Mutating a nanobody against an NAD(P)-dependent oxidoreductase

The nanobody in this example covers a patch of helices and loops on an NAD(P)-dependent oxidoreductase from Pseudomonadota, where aromatic rings lie among polar side chains and exposed backbone. Nothing here is measured in a laboratory: the structures and the effect of each mutation are computed predictions.

Target sequence: MVNQLCIAGIVQGLAEGMALAKAADLNIPAVMETIAEAAAGSWQMSNRWKTMAAGEYEFGFAVDWMRKDLGIALREVSRLGGTAPLAALVDQFYADVQHEGGGQWDTSSLLTRLQR

Starting nanobody: QVQLQESGGGLVMTGGSLRLSCAVSGRSVDDLDTAWFRQAPGKEREFVSGMLVFMGSSYSADSVKDRFTISRDKTKNTVYLQMNSLKPEDTAVYYCAAMDDDPNARLDRPEDLAYWGQGTQVTVSS

The predicted pose of the binder on its target:
Amino acid sequence: MVNQLCIAGIVQGLAEGMALAKAADLNIPAVMETIAEAAAGSWQMSNRWKTMAAGEYEFGFAVDWMRKDLGIALREVSRLGGTAPLAALVDQFYADVQHEGGGQWDTSSLLTRLQR
Amino acid sequence: QVQLQESGGGLVMTGGSLRLSCAVSGRSVDDLDTAWFRQAPGKEREFVSGMLVFMGSSYSADSVKDRFTISRDKTKNTVYLQMNSLKPEDTAVYYCAAMDDDPNARLDRPEDLAYWGQGTQVTVSS
């Protein structure tokens, strides 16, 4: 549960960063390889930026599975009297991905919401 | 050198229950993502249930959702599949499988799994 809350934020941030880099016509490999070695780096960044840049999502950890986990995590947070507003928002972004037919896509498919 | 050995298969009546075991050697069940697959005669292997250890989550195919539960026992280094409310269409050879460290691997794709047991037959009679 804790892991999935962290991943939700990490992957959404990565998706937004990549969307900016694409919109600004930056050298994606140069940017991502540099950032992956610095404070913004993560396992998700290192292992997903190439496939995200290529628009490939038919692998990895399914959106359907991530939403199950976020649902469990959000219910537990609420039961303990807390809040997880970022995770709640990202869970809705994954619902948008599911509505596109992306329930079996990797969690990095959050980028598809940002590329219209 | 990861080895997987299934047991606990057999004949059971419709509506019955069965628990399959997968003994793991060469690696801890706490460090290994594992899944159960099944193969009915003339069909391809299909995903049944899986456990992503570092994610702390488990998942089941829609056809067995709410009937089958995957779990592990780290003391015995064993993975289990609890099968309840069994139906004739659950008749198959059941396989235990595990992933290695491929970041692109999917637990629900047979071709992405590195380690496999020999399988155990489950037969559900009317």

Residues are numbered sequentially along each chain. The binder's CDR2 loop lies over target Q4, I7, F61, W65, K68 and D69, while CDR3 reaches target W43, N47, R48, E58 to G60, W65 and Q104. Each mutant is made from the reference, the best design so far, and compared with it. Its mutations are carried forward only if it becomes the new reference.

Y59V+R106I is predicted to bind more weakly than the starting design. Binder Y59, in CDR2, rests against target F61, W65 and K68 and hydrogen-bonds to D69. Binder R106, in CDR3, lies along target F59 and G60 and hydrogen-bonds to Q104. Neither short, branched replacement can make these bonds, but the mutant has no reliable placement to show which loss matters.

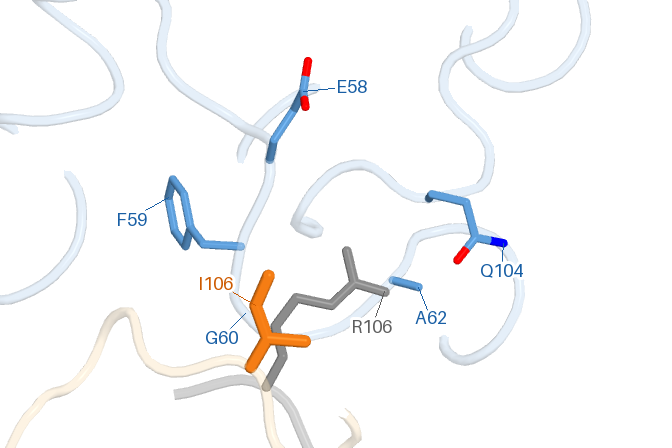
R106I, with the old side chain in gray, the new one in orange, and target E58, F59, G60, A62 and Q104 in blue. These views use one predicted model apiece and draw its polar contacts as dashes; only those that persist from model to model count as bonds in the text.

With R106Q+D108E, the modelled interaction gets much weaker. Glutamine lacks the charge and reach that arginine brings to target Q104, and glutamate lengthens a side chain that lies against target W65. Either could disturb CDR3, though the mutant's position is too uncertain to assign contacts.

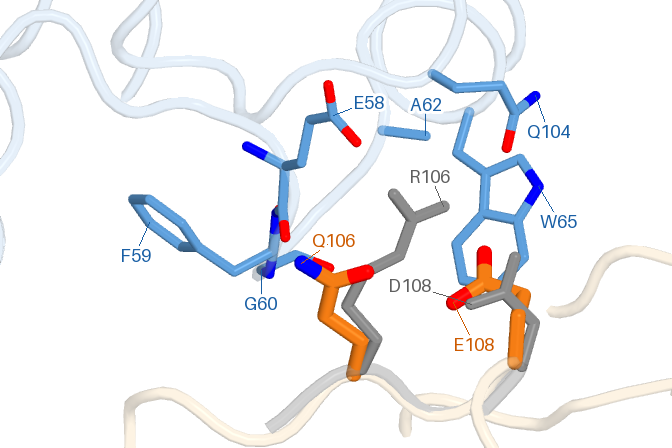
R106Q+D108E, superimposed on the reference pose, near target F59, G60, W65 and Q104.

N104T+A105L is predicted to improve binding. Binder N104 hydrogen-bonds to target R48 and pairs its backbone with that of target G60, which binder A105 only grazes. In the mutant, T104 rests against target F59, and binder L105 takes over the bond to G60. CDR3 may benefit from adding an aromatic contact while keeping a backbone anchor. This mutant becomes the reference.

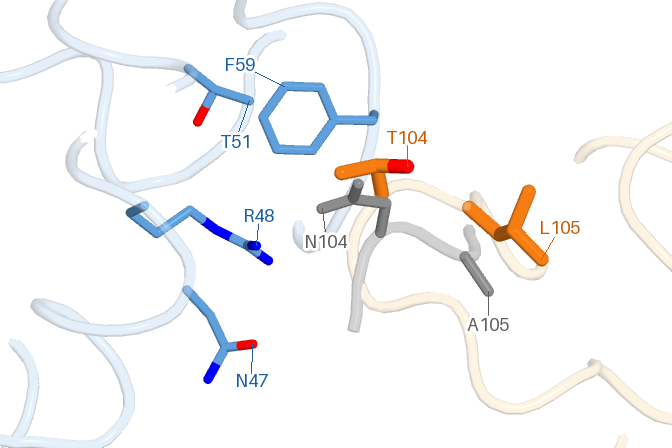
N104T+A105L beside target N47, R48, T51 and F59.

L52Y+T104A is predicted to impair binding severely. Binder L52, in CDR2, sits against target F61 and W65, where a tyrosine ring may be too bulky. Alanine at binder position 104 trims the side chain that meets target F59. No dependable complex emerges, and the two effects cannot be separated.

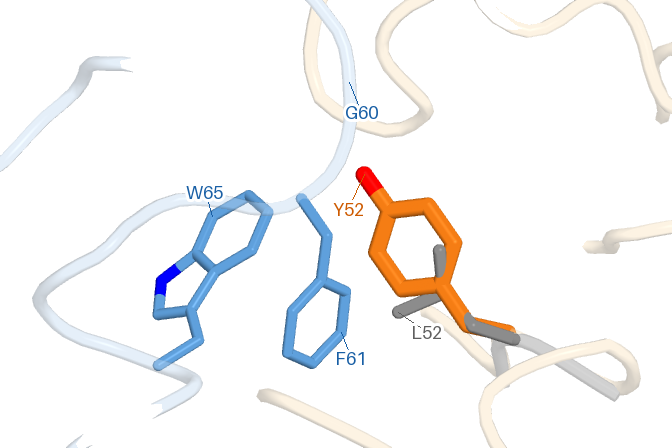
L52Y with target G60, F61 and W65.

G56R+D108P is predicted to bind far more weakly. Binder G56 only skims target N3 and Q4, and arginine adds bulk and charge there. Proline restricts the CDR3 backbone where binder D108 meets target W65. Either might distort its loop, but the mutant cannot be placed with confidence.

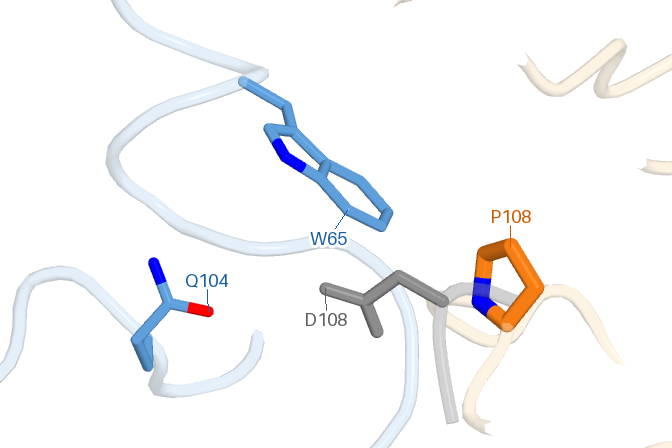
D108P, overlaid on the reference pose, with target W65 and Q104.

For F54R+L107I, the modelled interaction gets stronger. In the reference, binder F54 hardly reaches target N3, and binder L107 has no consistent partner. Now R54 lies against target W43, and binder I107 against target W65. Tryptophan suits both a cationic side chain and an aliphatic one, so either may contribute. Both mutations are kept, although binder R106 loses its contact with target G60.

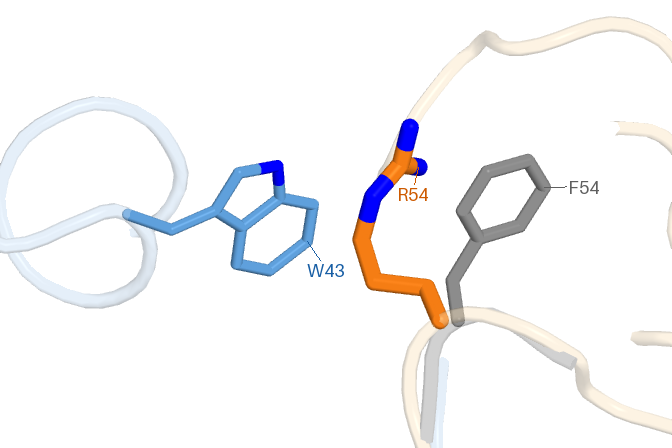
F54R next to target W43.

R106K is predicted to impair binding. The arginine touches target F59 and W65 and hydrogen-bonds to both the backbone and the side chain of target Q104. Lysine retains only the F59 contact and the side-chain bond. Since the charge is unchanged, the site probably favors arginine's broad guanidinium group with its several donors.

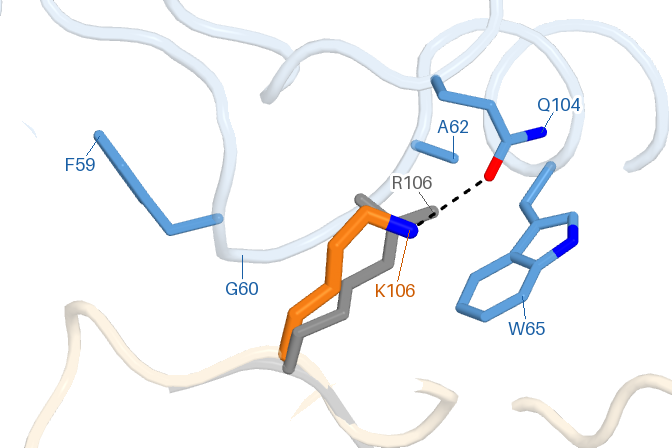
R106K among target F59, G60, A62, W65 and Q104.

T104G+R109I makes the modelled interaction much weaker. Binder T104 rests on target F59, whereas glycine merely brushes that ring and target R48. Isoleucine cannot replace the hydrogen bond from binder R109 to the backbone of target E58. Binder R106 regains target G60, but binder Y59 loses a bond to the backbone of target W65. A looser hold on the target's E58 and F59 loop is a plausible cause.

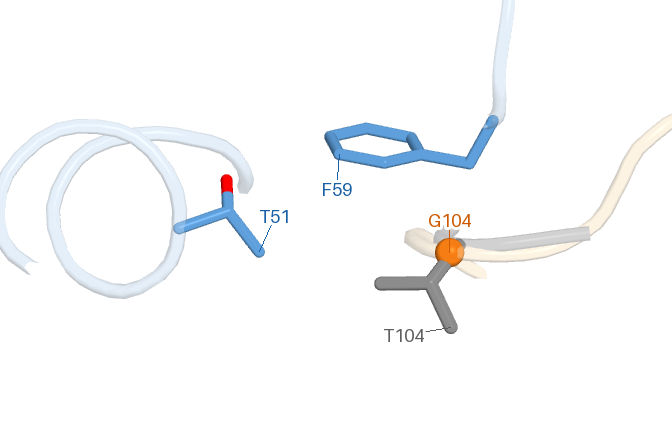
T104G near target T51 and F59.

Y59M is predicted to bind more tightly. The tyrosine contacts target F61, W65 and D69, with hydrogen bonds to D69 and the W65 backbone, while methionine simply leans on W65. Binder L52 also loses target W65, and binder R54 loses target W43. These contacts do not explain the gain, though a flexible side chain may be easier to accommodate. M59 enters the reference.

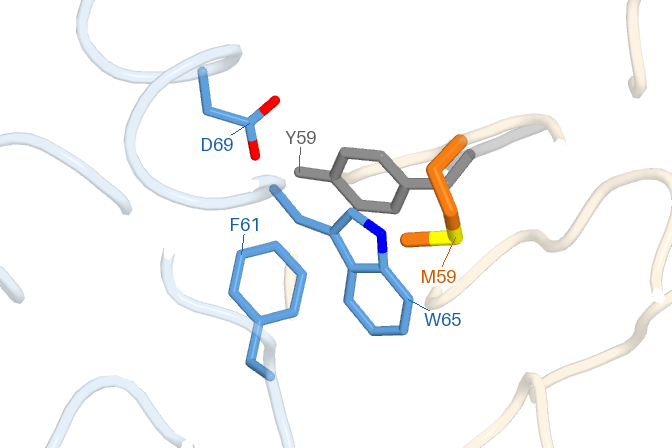
Y59M with target F61, W65 and D69.

M55L is predicted to weaken binding greatly. Binder M55, in CDR2, reaches target I7 and F61 while its backbone hydrogen-bonds to target N3 and Q4. Leucine meets target W43 instead and keeps only the N3 bond. Some contacts form nearby, but binder S57 and S58 lose their bonds to target D69 and K68, respectively. The shorter, branched side chain seems to seat CDR2 differently.

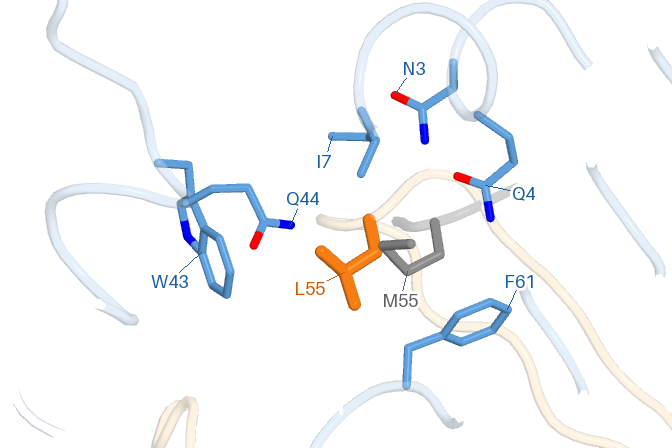
M55L among target N3, Q4, I7, W43, Q44 and F61.

With G56P+S58A, predicted binding is much weaker. Proline makes fuller contact with target N3, but binder A58 lacks the serine's backbone bond to target K68. Binder M55 also loses its bonds to target N3 and Q4 and its contact with I7. New contacts elsewhere with target W43, F61 and W65 do not compensate. The lost backbone bonds suggest a change in the shape of CDR2.

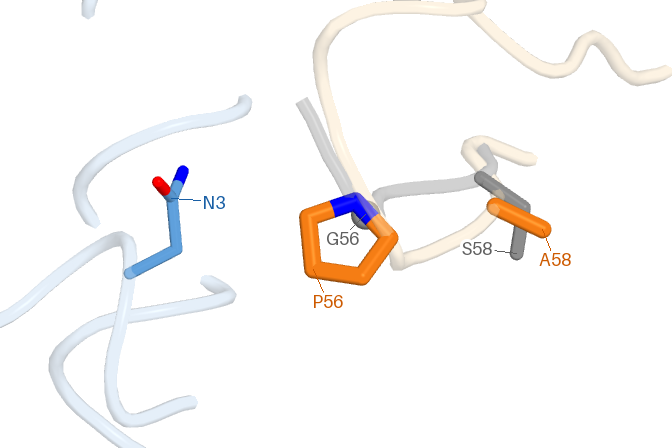
G56P+S58A with target N3.

T104N leaves predicted binding about the same. Restoring asparagine exchanges threonine's contact with target F59 for a hydrogen bond to target R48, apparently an even trade. This hints that A105L supplies the earlier gain of N104T+A105L, although the surrounding sequence now differs. The reference keeps T104.

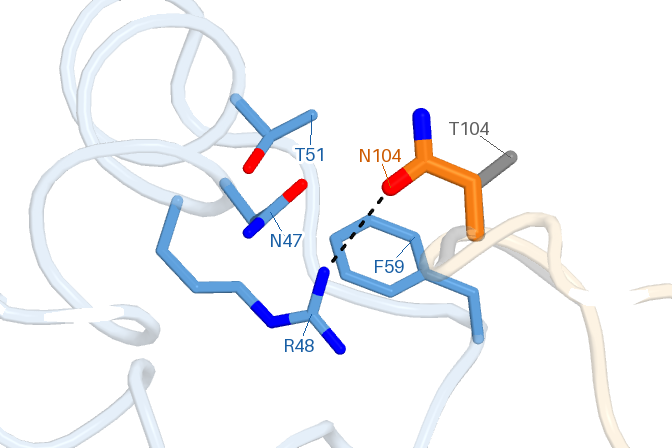
T104N beside target N47, R48, T51 and F59.

P103I+R109K is predicted to bind more weakly. Isoleucine preserves proline's contacts with target W43 and N47 and its backbone bond to target R48. Lysine only grazes target E58, losing the arginine's bond to that backbone. This is the visible loss, but giving up proline's rigidity may also matter.

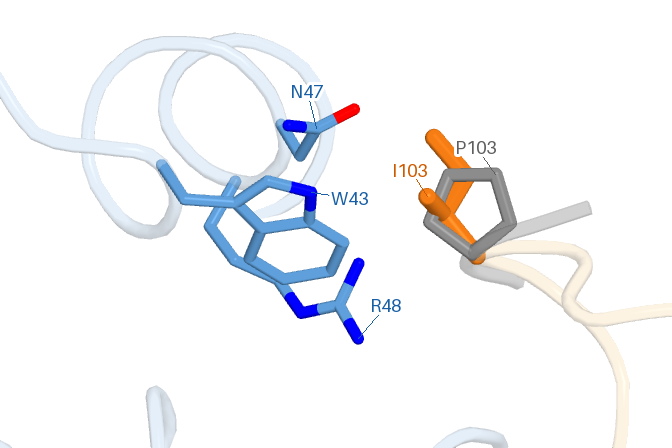
P103I against target W43, N47 and R48.

For S58K+R106S, the modelled interaction gets far weaker. Lysine puts a positive charge where binder S58 bonds to target K68, which is itself positive. Serine is probably too short to span target F59, W65 and Q104 as binder R106 does. Both explanations are tentative, since the mutant has no trustworthy bound structure.

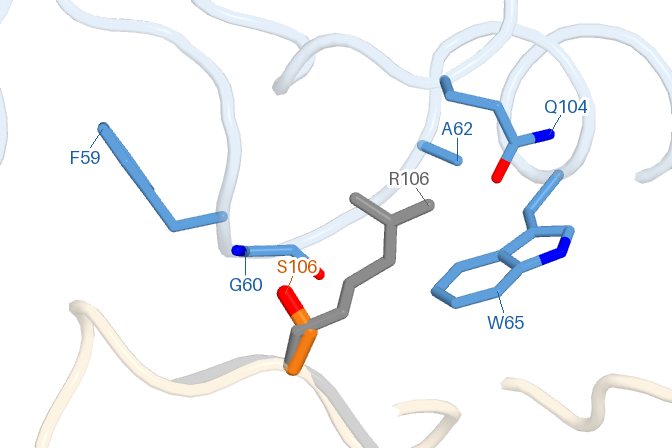
R106S, superimposed on the reference pose, near target F59, G60, A62, W65 and Q104.

M55Y+G56F is predicted to improve binding. Tyrosine keeps methionine's contacts with target I7 and F61 and its backbone bonds to N3 and Q4, and adds a hydrogen bond to target Q44. Phenylalanine lies against target N3, whereas glycine only skims Q4, and binder R54 regains target W43. The rings appear to extend the interface without loosening its anchors, and both are carried forward.

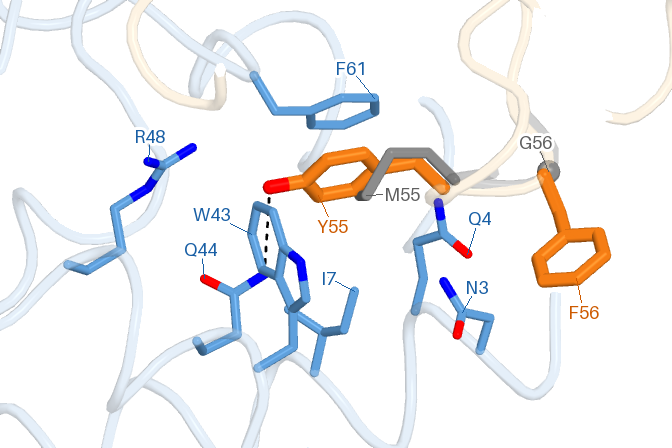
M55Y+G56F among target N3, Q4, I7, W43, Q44 and F61.

M59Y makes the modelled interaction weaker. Both side chains rest on target W65, and with tyrosine restored, binder L52 touches that ring too. The contacts offer no clear cause, but the result agrees with the earlier preference for methionine here.

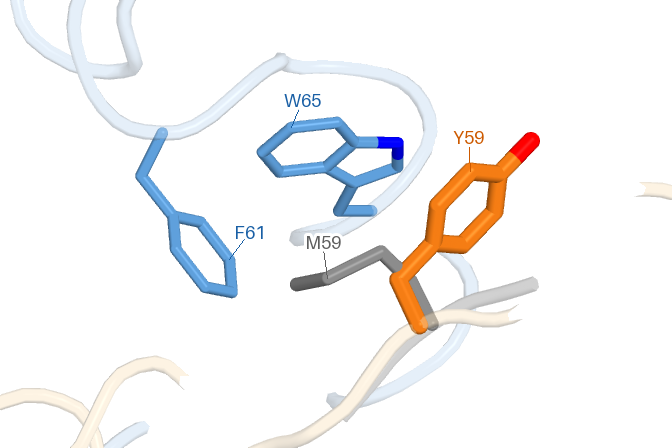
M59Y with target F61 and W65.

S28T+M59Y is predicted to impair binding. Binder position 28, in CDR1, has no lasting contact as either residue. Tyrosine this time spreads beyond target W65 to F61, K68 and D69 and hydrogen-bonds to D69, while binder L52 again reaches W65. Since M59Y alone also weakens predicted binding, it probably accounts for the result despite the added contacts.

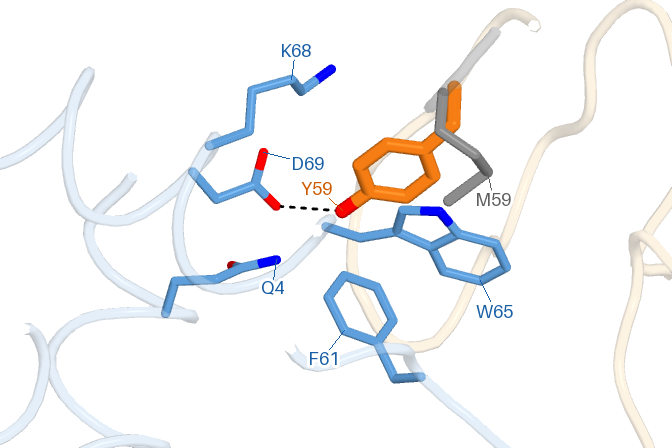
M59Y among target Q4, F61, W65, K68 and D69.

The best design overall carries F54R+M55Y+G56F+Y59M+N104T+A105L+L107I. Its interface is modelled with confidence, and it is predicted to bind far more tightly than the starting nanobody.

Final nanobody: QVQLQESGGGLVMTGGSLRLSCAVSGRSVDDLDTAWFRQAPGKEREFVSGMLVRYFSSMSADSVKDRFTISRDKTKNTVYLQMNSLKPEDTAVYYCAAMDDDPTLRIDRPEDLAYWGQGTQVTVSS

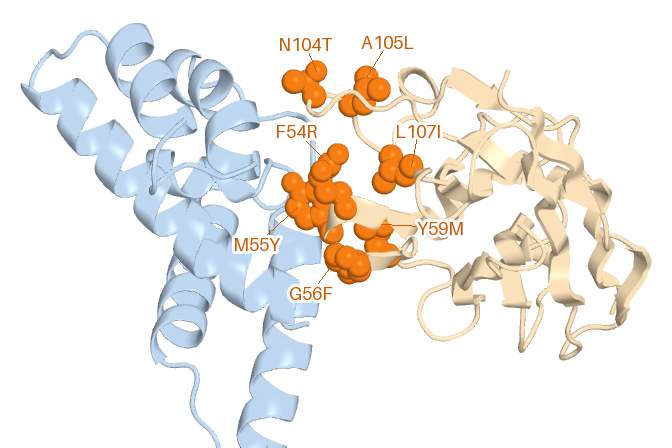
The final complex, with the target in pale blue, the binder in pale orange, and side chains that differ from the start as orange spheres.

The predictions favor a binder that covers this target's aromatic rings while keeping its backbone hydrogen bonds. In CDR2, they favor a residue at position 55 that reaches target I7 and F61: methionine or, better, tyrosine paired with binder F56. Binder L52 also meets target F61, and binder S57 and S58 hold target D69 and K68. Methionine is preferred to tyrosine at binder position 59, against target W65. Binder R54 and I107, favored as a pair, cover target W43 and W65.

In CDR3, the favored design has P103 against target W43 and N47, threonine or asparagine at position 104, and the backbone of L105 bonded to target G60. Arginine at binder position 106 bridges target F59, W65 and Q104 better than lysine does, and binder R109 holds the backbone of target E58.

The clearest binder changes to avoid, according to the predictions, are M55L, R106K and a return to Y59. Proline at 56 or 108, tyrosine at 52, glycine or alanine at 104, and replacements of S58 or R109 are also suspect, though each appears only alongside another mutation. On this surface, neither a chemically similar side chain nor a richer set of contacts guarantees that predicted binding is preserved.